User: The target is a bacterial UBP-type domain-containing protein, possibly just one domain of it: MATLSRELCPHYAATPVTVTVQDSRCAECGLEAPTRVCMSCGHVGCCESTNGHATAHARESSHPIIRSLPLAPSSFIWCYGCNAYLK

The starting design is a 94-residue minibinder: GGGGSLAEDRRIRRLFREDIRDLKELMRGQPEDPDAIRHMFKPERIFERQVLRLVGDRRIRRLVRRDFREFKRFYERMHREAKENRRRARAANQ

Predicted starting complex, target first:
């Protein structure tokens, strides 16, 4: 399934509830949107269809959870460990 | 297990439809992010194939294929609209 209940994701349970986002631009290349924030450390990266820095960060850090920016109730939650959007 | 009962085939289709419903809701939440919309769509094609391997009943298999075709049309609209919305938003920030 492409979606997973967040209560069933062990990676989400271990991830902080909030993260500070000071700059919504990609930390590596400066692209503004669309970007994702790492929910473990606050890294902001661009999406795979641009330069893929959010995925590169997740691979390098082993931090499993990102959310779309700007953070809002509608922001998706993606888990690299479960390969699913969390609902 | 291999082939299942008709009741199990119907249950498997319900799970597939629920996943599609949830993905549609996620896509509606990304009106300016065509890349997220594409990323949400791609794994569902793989999931459709897994569902078809588990469902034995011919009519239910046809319904699963129809459900995916309808979802693909929804995805194509949402992706196109998100691309247009992103373009307008970037132009408005000039």
């Amino acid at each position: 399934m492409a979606t997973l209940s967040r209560e069933l994701c062990p990676h989400y349970a271990a991830t902080p509830v909030t993260v500070t986002v000071q700059d919504s631009r990609c930390a590596e290349c400066g692209l503004e949107a669309p970007t994702r924030v790492c929910m473990s450390c606050g890294h902001v990266g661009c999406c795979e269809s641009t330069n893929g820095h959010a995925t590169a960060h997740a691979r390098e850090s082993s931090h499993p959870i990102i959310r779309s920016l700007p953070l809002a109730p509608s922001s998706f939650i993606w888990c690299y460990g479960c390969n699913a959007y969390l609902k | 297990g291999g082939g299942g009962s008709l009741a199990e085939d119907r249950r498997i289709r319900r799970l597939f439809r629920e996943d599609i419903r949830d993905l549609k809701e996620l896509m509606r939440g990304q009106p300016e992010d065509p890349d997220a919309i594409r990323h949400m769509f791609k794994p569902e094609r793989i999931f459709e194939r897994q569902v078809l391997r588990l469902v034995g009943d011919r009519r239910i298999r046809r319904l699963v294929r129809r459900d995916f075709r309808e979802f693909k049309r929804f995805y194509e609209r949402m992706h196109r609209e998100a691309k247009e919305n992103r373009r307008r938003a970037r132009a408005a920030n000039q």

Where do they meet?

Reply: The site spans the target's N-terminal M1, A2 and T3, its aromatic F76, W78 and Y85, its basic R36 and K87, and nearby loops. The binder faces it with helices 1 and 2 and their connecting loop. All structures and outcomes here are computed, not measured. Each mutant is built on and compared with the best design so far, the template.

User: Binder L26, in helix 1, rests against target F76 and Y85. Does L26Q disrupt association?

Reply: Yes, predicted association is severely disrupted, and no reliable pose emerges. A polar amide probably suits these aromatic rings much less than leucine does.

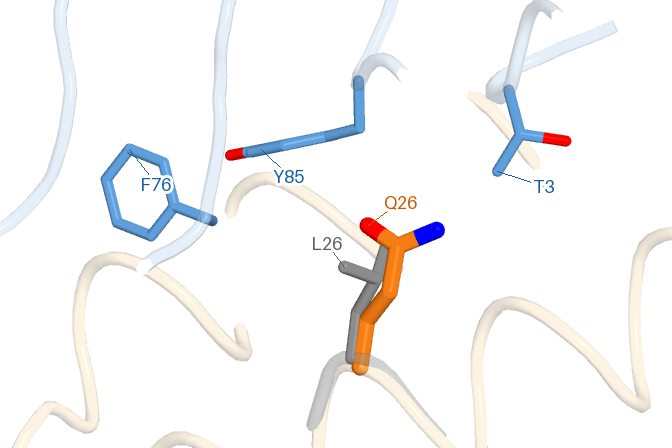
L26Q overlaid on the earlier pose, with the old side chain gray, the new one orange and target T3, F76 and Y85 blue. These views use one predicted model apiece and draw its polar contacts as dashes; the text goes by what most predictions agree on, which may be fewer bonds.

User: Binder D9 in helix 1 has no steady contact, and R86 in helix 3 grazes target P34. Does D9S+R86Q cost any binding?

Reply: No, it gains predicted binding and becomes the template. Neither position changes its contacts, but binder D35 adds a salt bridge to target R36 and a hydrogen bond to the target's S49 backbone. The benefit may be indirect, and could come from either edit.

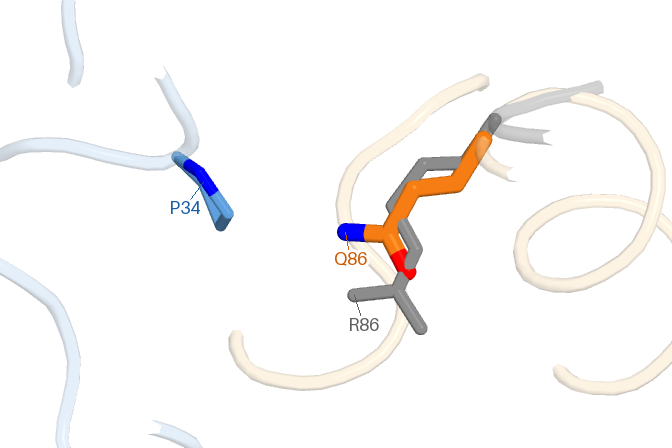
R86Q beside target P34.

User: Binder E44, in helix 2, only brushes target A2. Is E44L expected to enhance or reduce affinity?

Reply: It is expected to reduce it. Leucine brushes the same residue, so the contacts do not explain the loss.

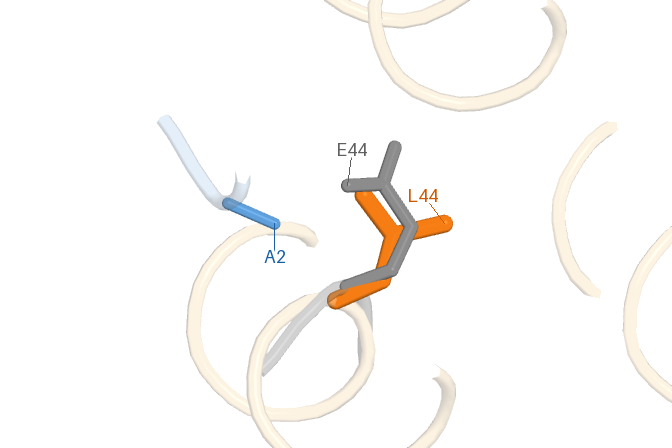
E44L beside target A2.

User: Binder Q30, in the loop, lies against target F76 and hydrogen-bonds to the S74 backbone. How does Q30H bind compared with the template?

Reply: It is predicted to bind more tightly and is carried forward. Histidine trades that bond for hydrogen bonds to target S68 and the F76 backbone, and nestles against S75 and F76. Its ring probably fits this polar and aromatic patch better, although binder H39 stops packing against target Y85.

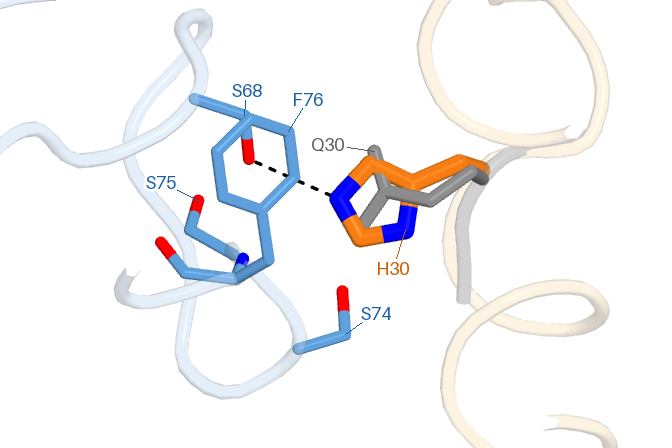
Q30H among target S68, S74, S75 and F76.

User: Binder E44 still skims target A2. Does E44N disrupt association?

Reply: Yes, modelled association weakens. Asparagine has no steady contact. Elsewhere some contacts form and others go, including the salt bridge from binder D35 to target R36. Losing the negative charge may matter, as leucine removes it too.

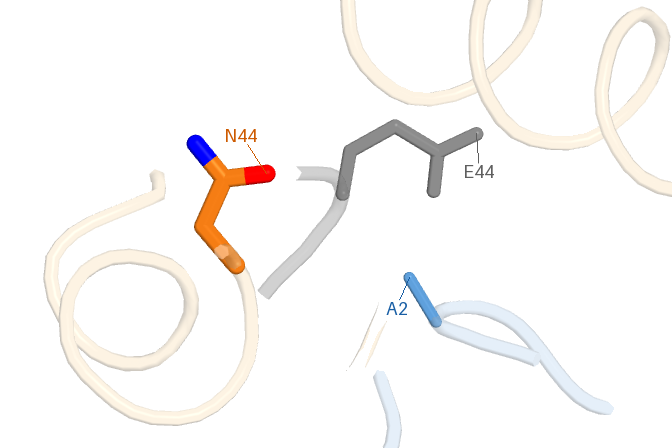
E44N near target A2.

User: Binder D19, in helix 1, touches target M1 and A2 and hydrogen-bonds to the T3 side chain and the A2 and T3 backbone. Binder R58, in helix 3, has no steady contact. Does D19E+R58P cost any binding?

Reply: Yes, some predicted binding is lost. Glutamate keeps the hydrogen bonds but shifts its packing from target A2 to T3. Its extra length may fit poorly, or proline may strain helix 3.

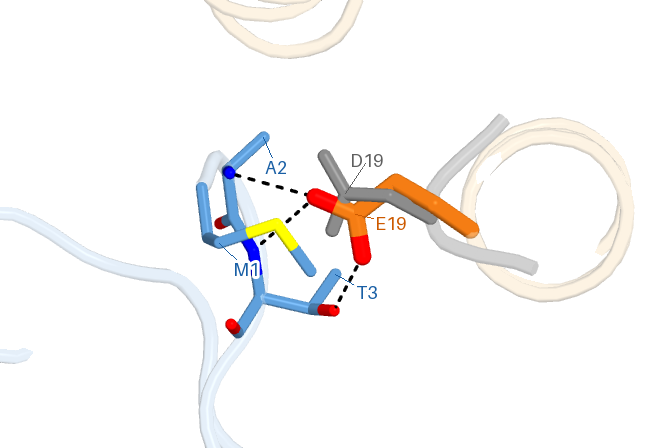
D19E beside target M1, A2 and T3.

User: In binder helix 2, P43 sits against target A2 and F47 against target M1. Should P43M+F47V enhance or reduce affinity?

Reply: It is expected to enhance it, and both edits join the template. Methionine reaches target W78, while valine covers M1 and A2. Binder H39 regains its packing against target Y85, though binder L23 leaves target A2. The pair plausibly spreads nonpolar contact better, but neither edit is tested alone.

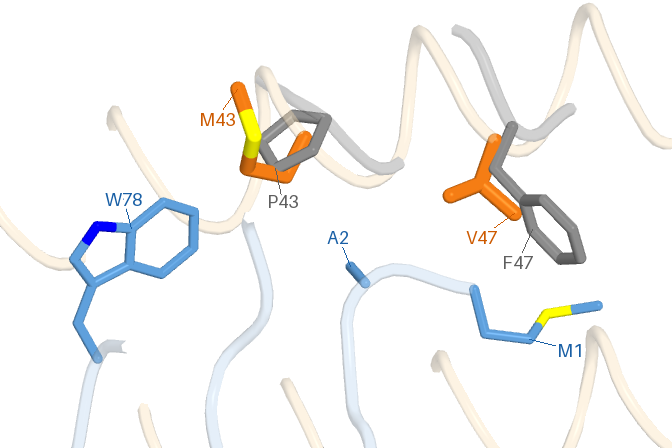
P43M+F47V with target M1, A2 and W78.

User: Binder D22, in helix 1, forms a salt bridge with target K87. How does D22N compare?

Reply: It is predicted to bind about as well as the template, which stays unchanged. Asparagine still touches target K87 and adds packing and a hydrogen bond with T3, perhaps offsetting the lost bridge.

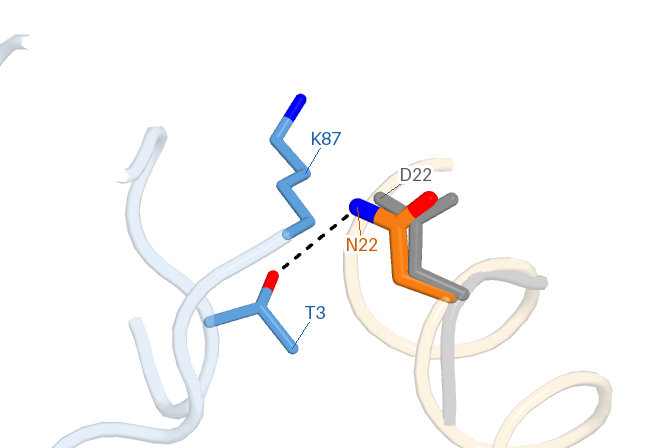
D22N with target T3 and K87.

User: Binder D19 holds the target's N-terminus, while D33, in the binder's loop, touches target P34 and pairs with R36. Does D19E+D33N disrupt association?

Reply: Yes, predicted association falls sharply, leaving no dependable pose. The milder loss with D19E+R58P suggests that neutralizing D33 contributes, though the templates and partner edits differ.

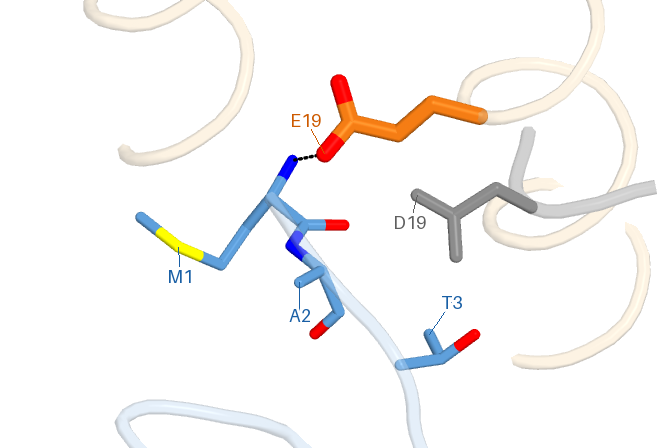
D19E with target M1, A2 and T3.

User: Binder G29 in helix 1 grazes target S74, and binder R90 in helix 3 grazes target A33 and P34. Does G29A+R90Q cost anything?

Reply: No, predicted binding holds, but the edits are not kept. Alanine still grazes S74, and glutamine has no steady contact. Both positions seem peripheral.

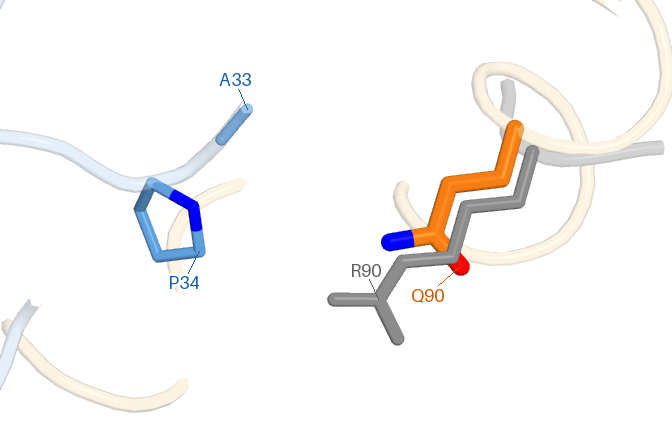
R90Q near target A33 and P34.

User: Binder L23 in helix 1 touches target T3, and binder A36 in helix 2 touches target F76. Is L23I+A36L expected to raise or lower affinity?

Reply: It is expected to lower it. Isoleucine adds contact with target A2 and leucine with Y85, but binder D35 loses its links to target R36, C47 and the S49 backbone. The altered packing may push the start of helix 2 out of place.

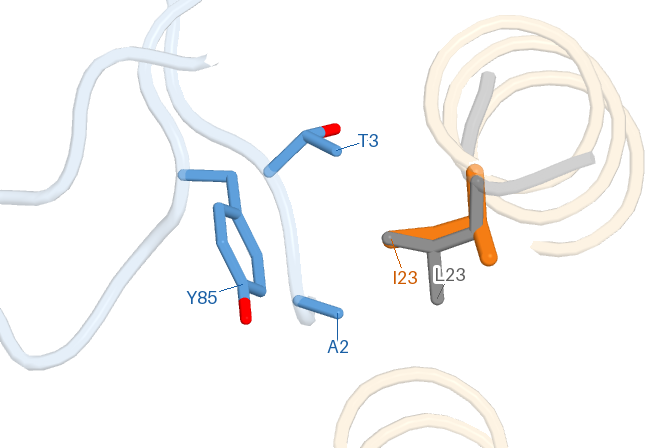
L23I with target A2, T3 and Y85.

User: Binder D19 hydrogen-bonds to target A2 and T3, and binder R90 skims target A33 and P34. How does D19K+R90K compare with the template?

Reply: It is predicted to bind far more weakly. Binder K19 still bonds to target T3 but loses A2 and lies near target K87, where like charges probably repel. Binder K90 has no steady contact.

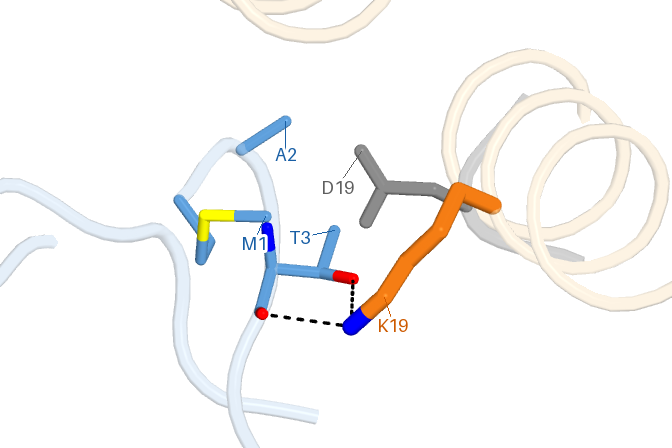
D19K beside target M1, A2 and T3.

User: Binder D19 meets the target's N-terminus, and binder A36 meets target F76. Does D19T+A36L disrupt association?

Reply: Yes, modelled association is badly disrupted. Threonine touches target A2 but makes none of aspartate's hydrogen bonds. Leucine reaches target Y85, and binder D35 again loses its bridge to target R36, as in the other A36L mutant. Both edits may contribute.

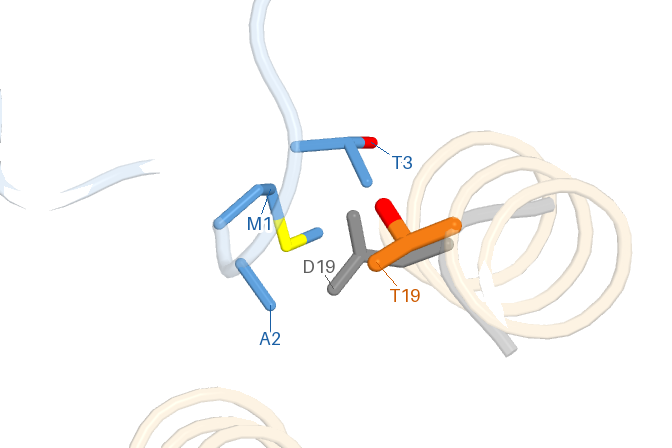
D19T beside target M1, A2 and T3.

User: Binder D19 and L23 both contact target T3, with D19 also reaching M1 and A2. Does D19L+L23Y cost any binding?

Reply: Yes, the predicted loss is large. Leucine merely rests against target A2. Tyrosine bonds to the A2 backbone and touches target A2, T3 and Y85, apparently too little to replace the aspartate's hydrogen bonds. Binder D35 also loses its salt bridge.

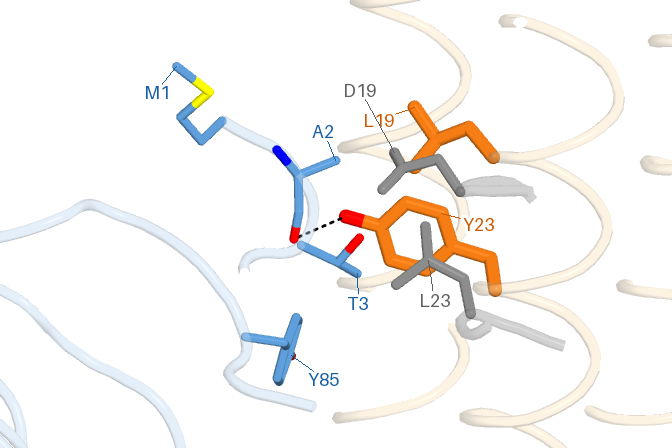
D19L+L23Y with target M1, A2, T3 and Y85.

User: Binder D33 contacts target P34 and R36, and binder V51 in helix 2 brushes target M1. Should D33S+V51F enhance or reduce affinity?

Reply: It is expected to reduce it greatly, with no trustworthy pose. Serine cannot form the salt bridge to R36, a likely cause, though the bulky phenylalanine may also interfere.

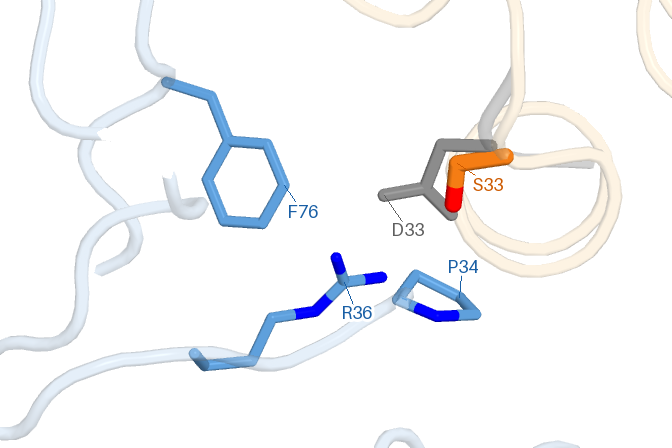
D33S overlaid on the earlier pose, with target P34, R36 and F76.

User: With binder D33 bridging to target R36 and binder E44 grazing target A2, how does D33N+E44K compare?

Reply: It is predicted to bind far more weakly. Asparagine only skims target P34 and R36, and lysine only skims M1 and A2. Binder D35 also loses its bridge, so the target's arginine is left without its acidic partners. That probably matters, alongside the charge reversal at binder position 44.

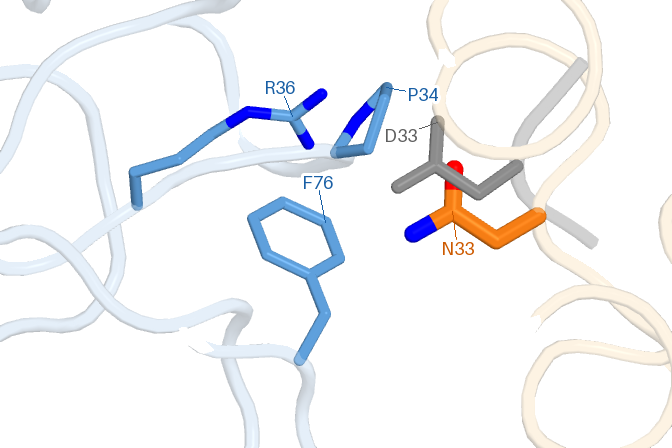
D33N with target P34, R36 and F76.

User: Binder L23 lies against target T3, and binder V47 against target M1 and A2. Does L23F+V47I disrupt association?

Reply: Yes, predicted association weakens. Phenylalanine adds contact with target A2 and Y85, and isoleucine keeps valine's partners. Binder D19 stops packing against target A2, so the larger side chains may crowd it.

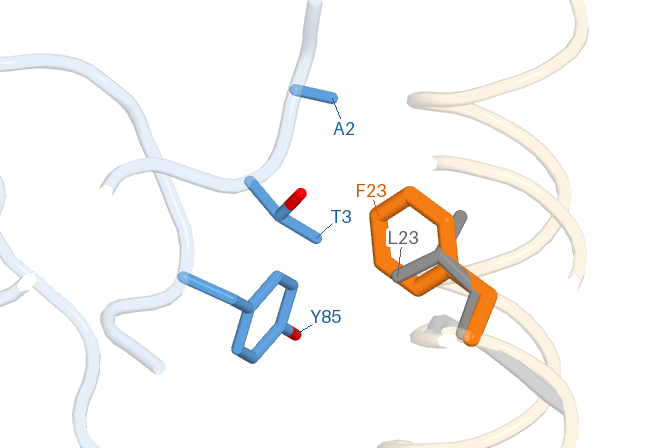
L23F with target A2, T3 and Y85.

User: Binder E44 has just its glancing contact with target A2. Does E44R cost any binding?

Reply: Yes, predicted binding drops. Arginine merely brushes target M1 and A2, which explains little. Every replacement here removes a negative charge, so longer-range attraction, perhaps to the target's N-terminus, may be involved.

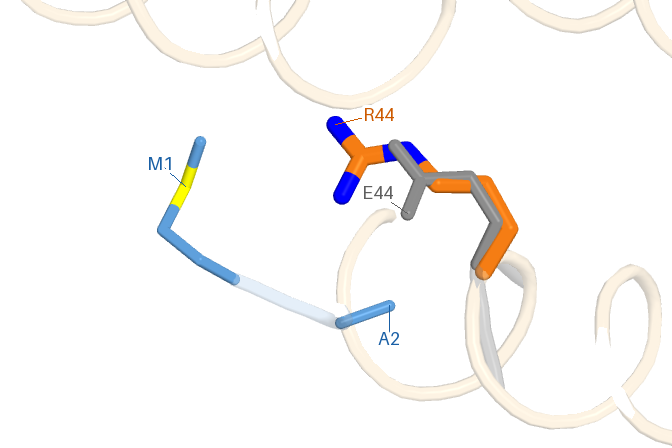
E44R near target M1 and A2.

User: Which design comes out best?

Reply: It is D9S+Q30H+P43M+F47V+R86Q, with a confidently modelled interface and far better predicted binding than the start: GGGGSLAESRRIRRLFREDIRDLKELMRGHPEDPDAIRHMFKMERIVERQVLRLVGDRRIRRLVRRDFREFKRFYERMHREAKENQRRARAANQ

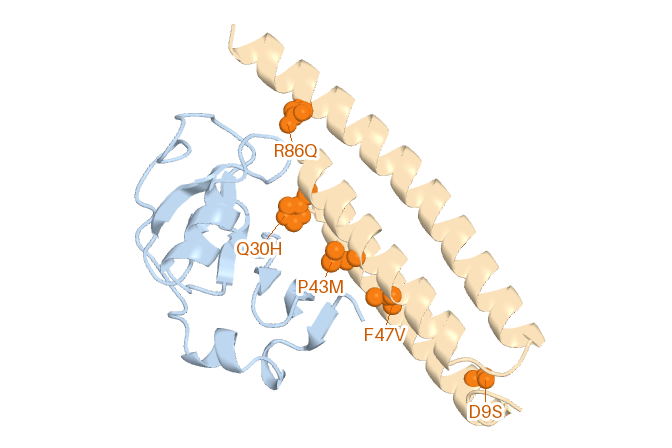
The final complex, with the target pale blue, the binder pale orange and side chains that differ from the start as orange spheres.

User: What does this target want from a binder?

Reply: The predictions favor a nonpolar center flanked by acidic anchors. Binder D19 hydrogen-bonds to the target's N-terminal segment, and binder D33 and D35 pair with target R36, although D19 and D33 change only alongside other edits and D35 is never varied. Binder L26, A36, H39 and M40 cover the target's aromatic residues. Histidine is favored at binder position 30, as is methionine at 43 together with valine at 47. Position 44 prefers glutamate, while 22 accepts aspartate or asparagine.

They argue against a polar amide at binder position 26 and against replacing the aspartates at 19 and 33. Mutants with more bulk at 23 or 36 also have weaker predicted binding, so extra packing seems a poor trade when it disturbs the acidic anchors.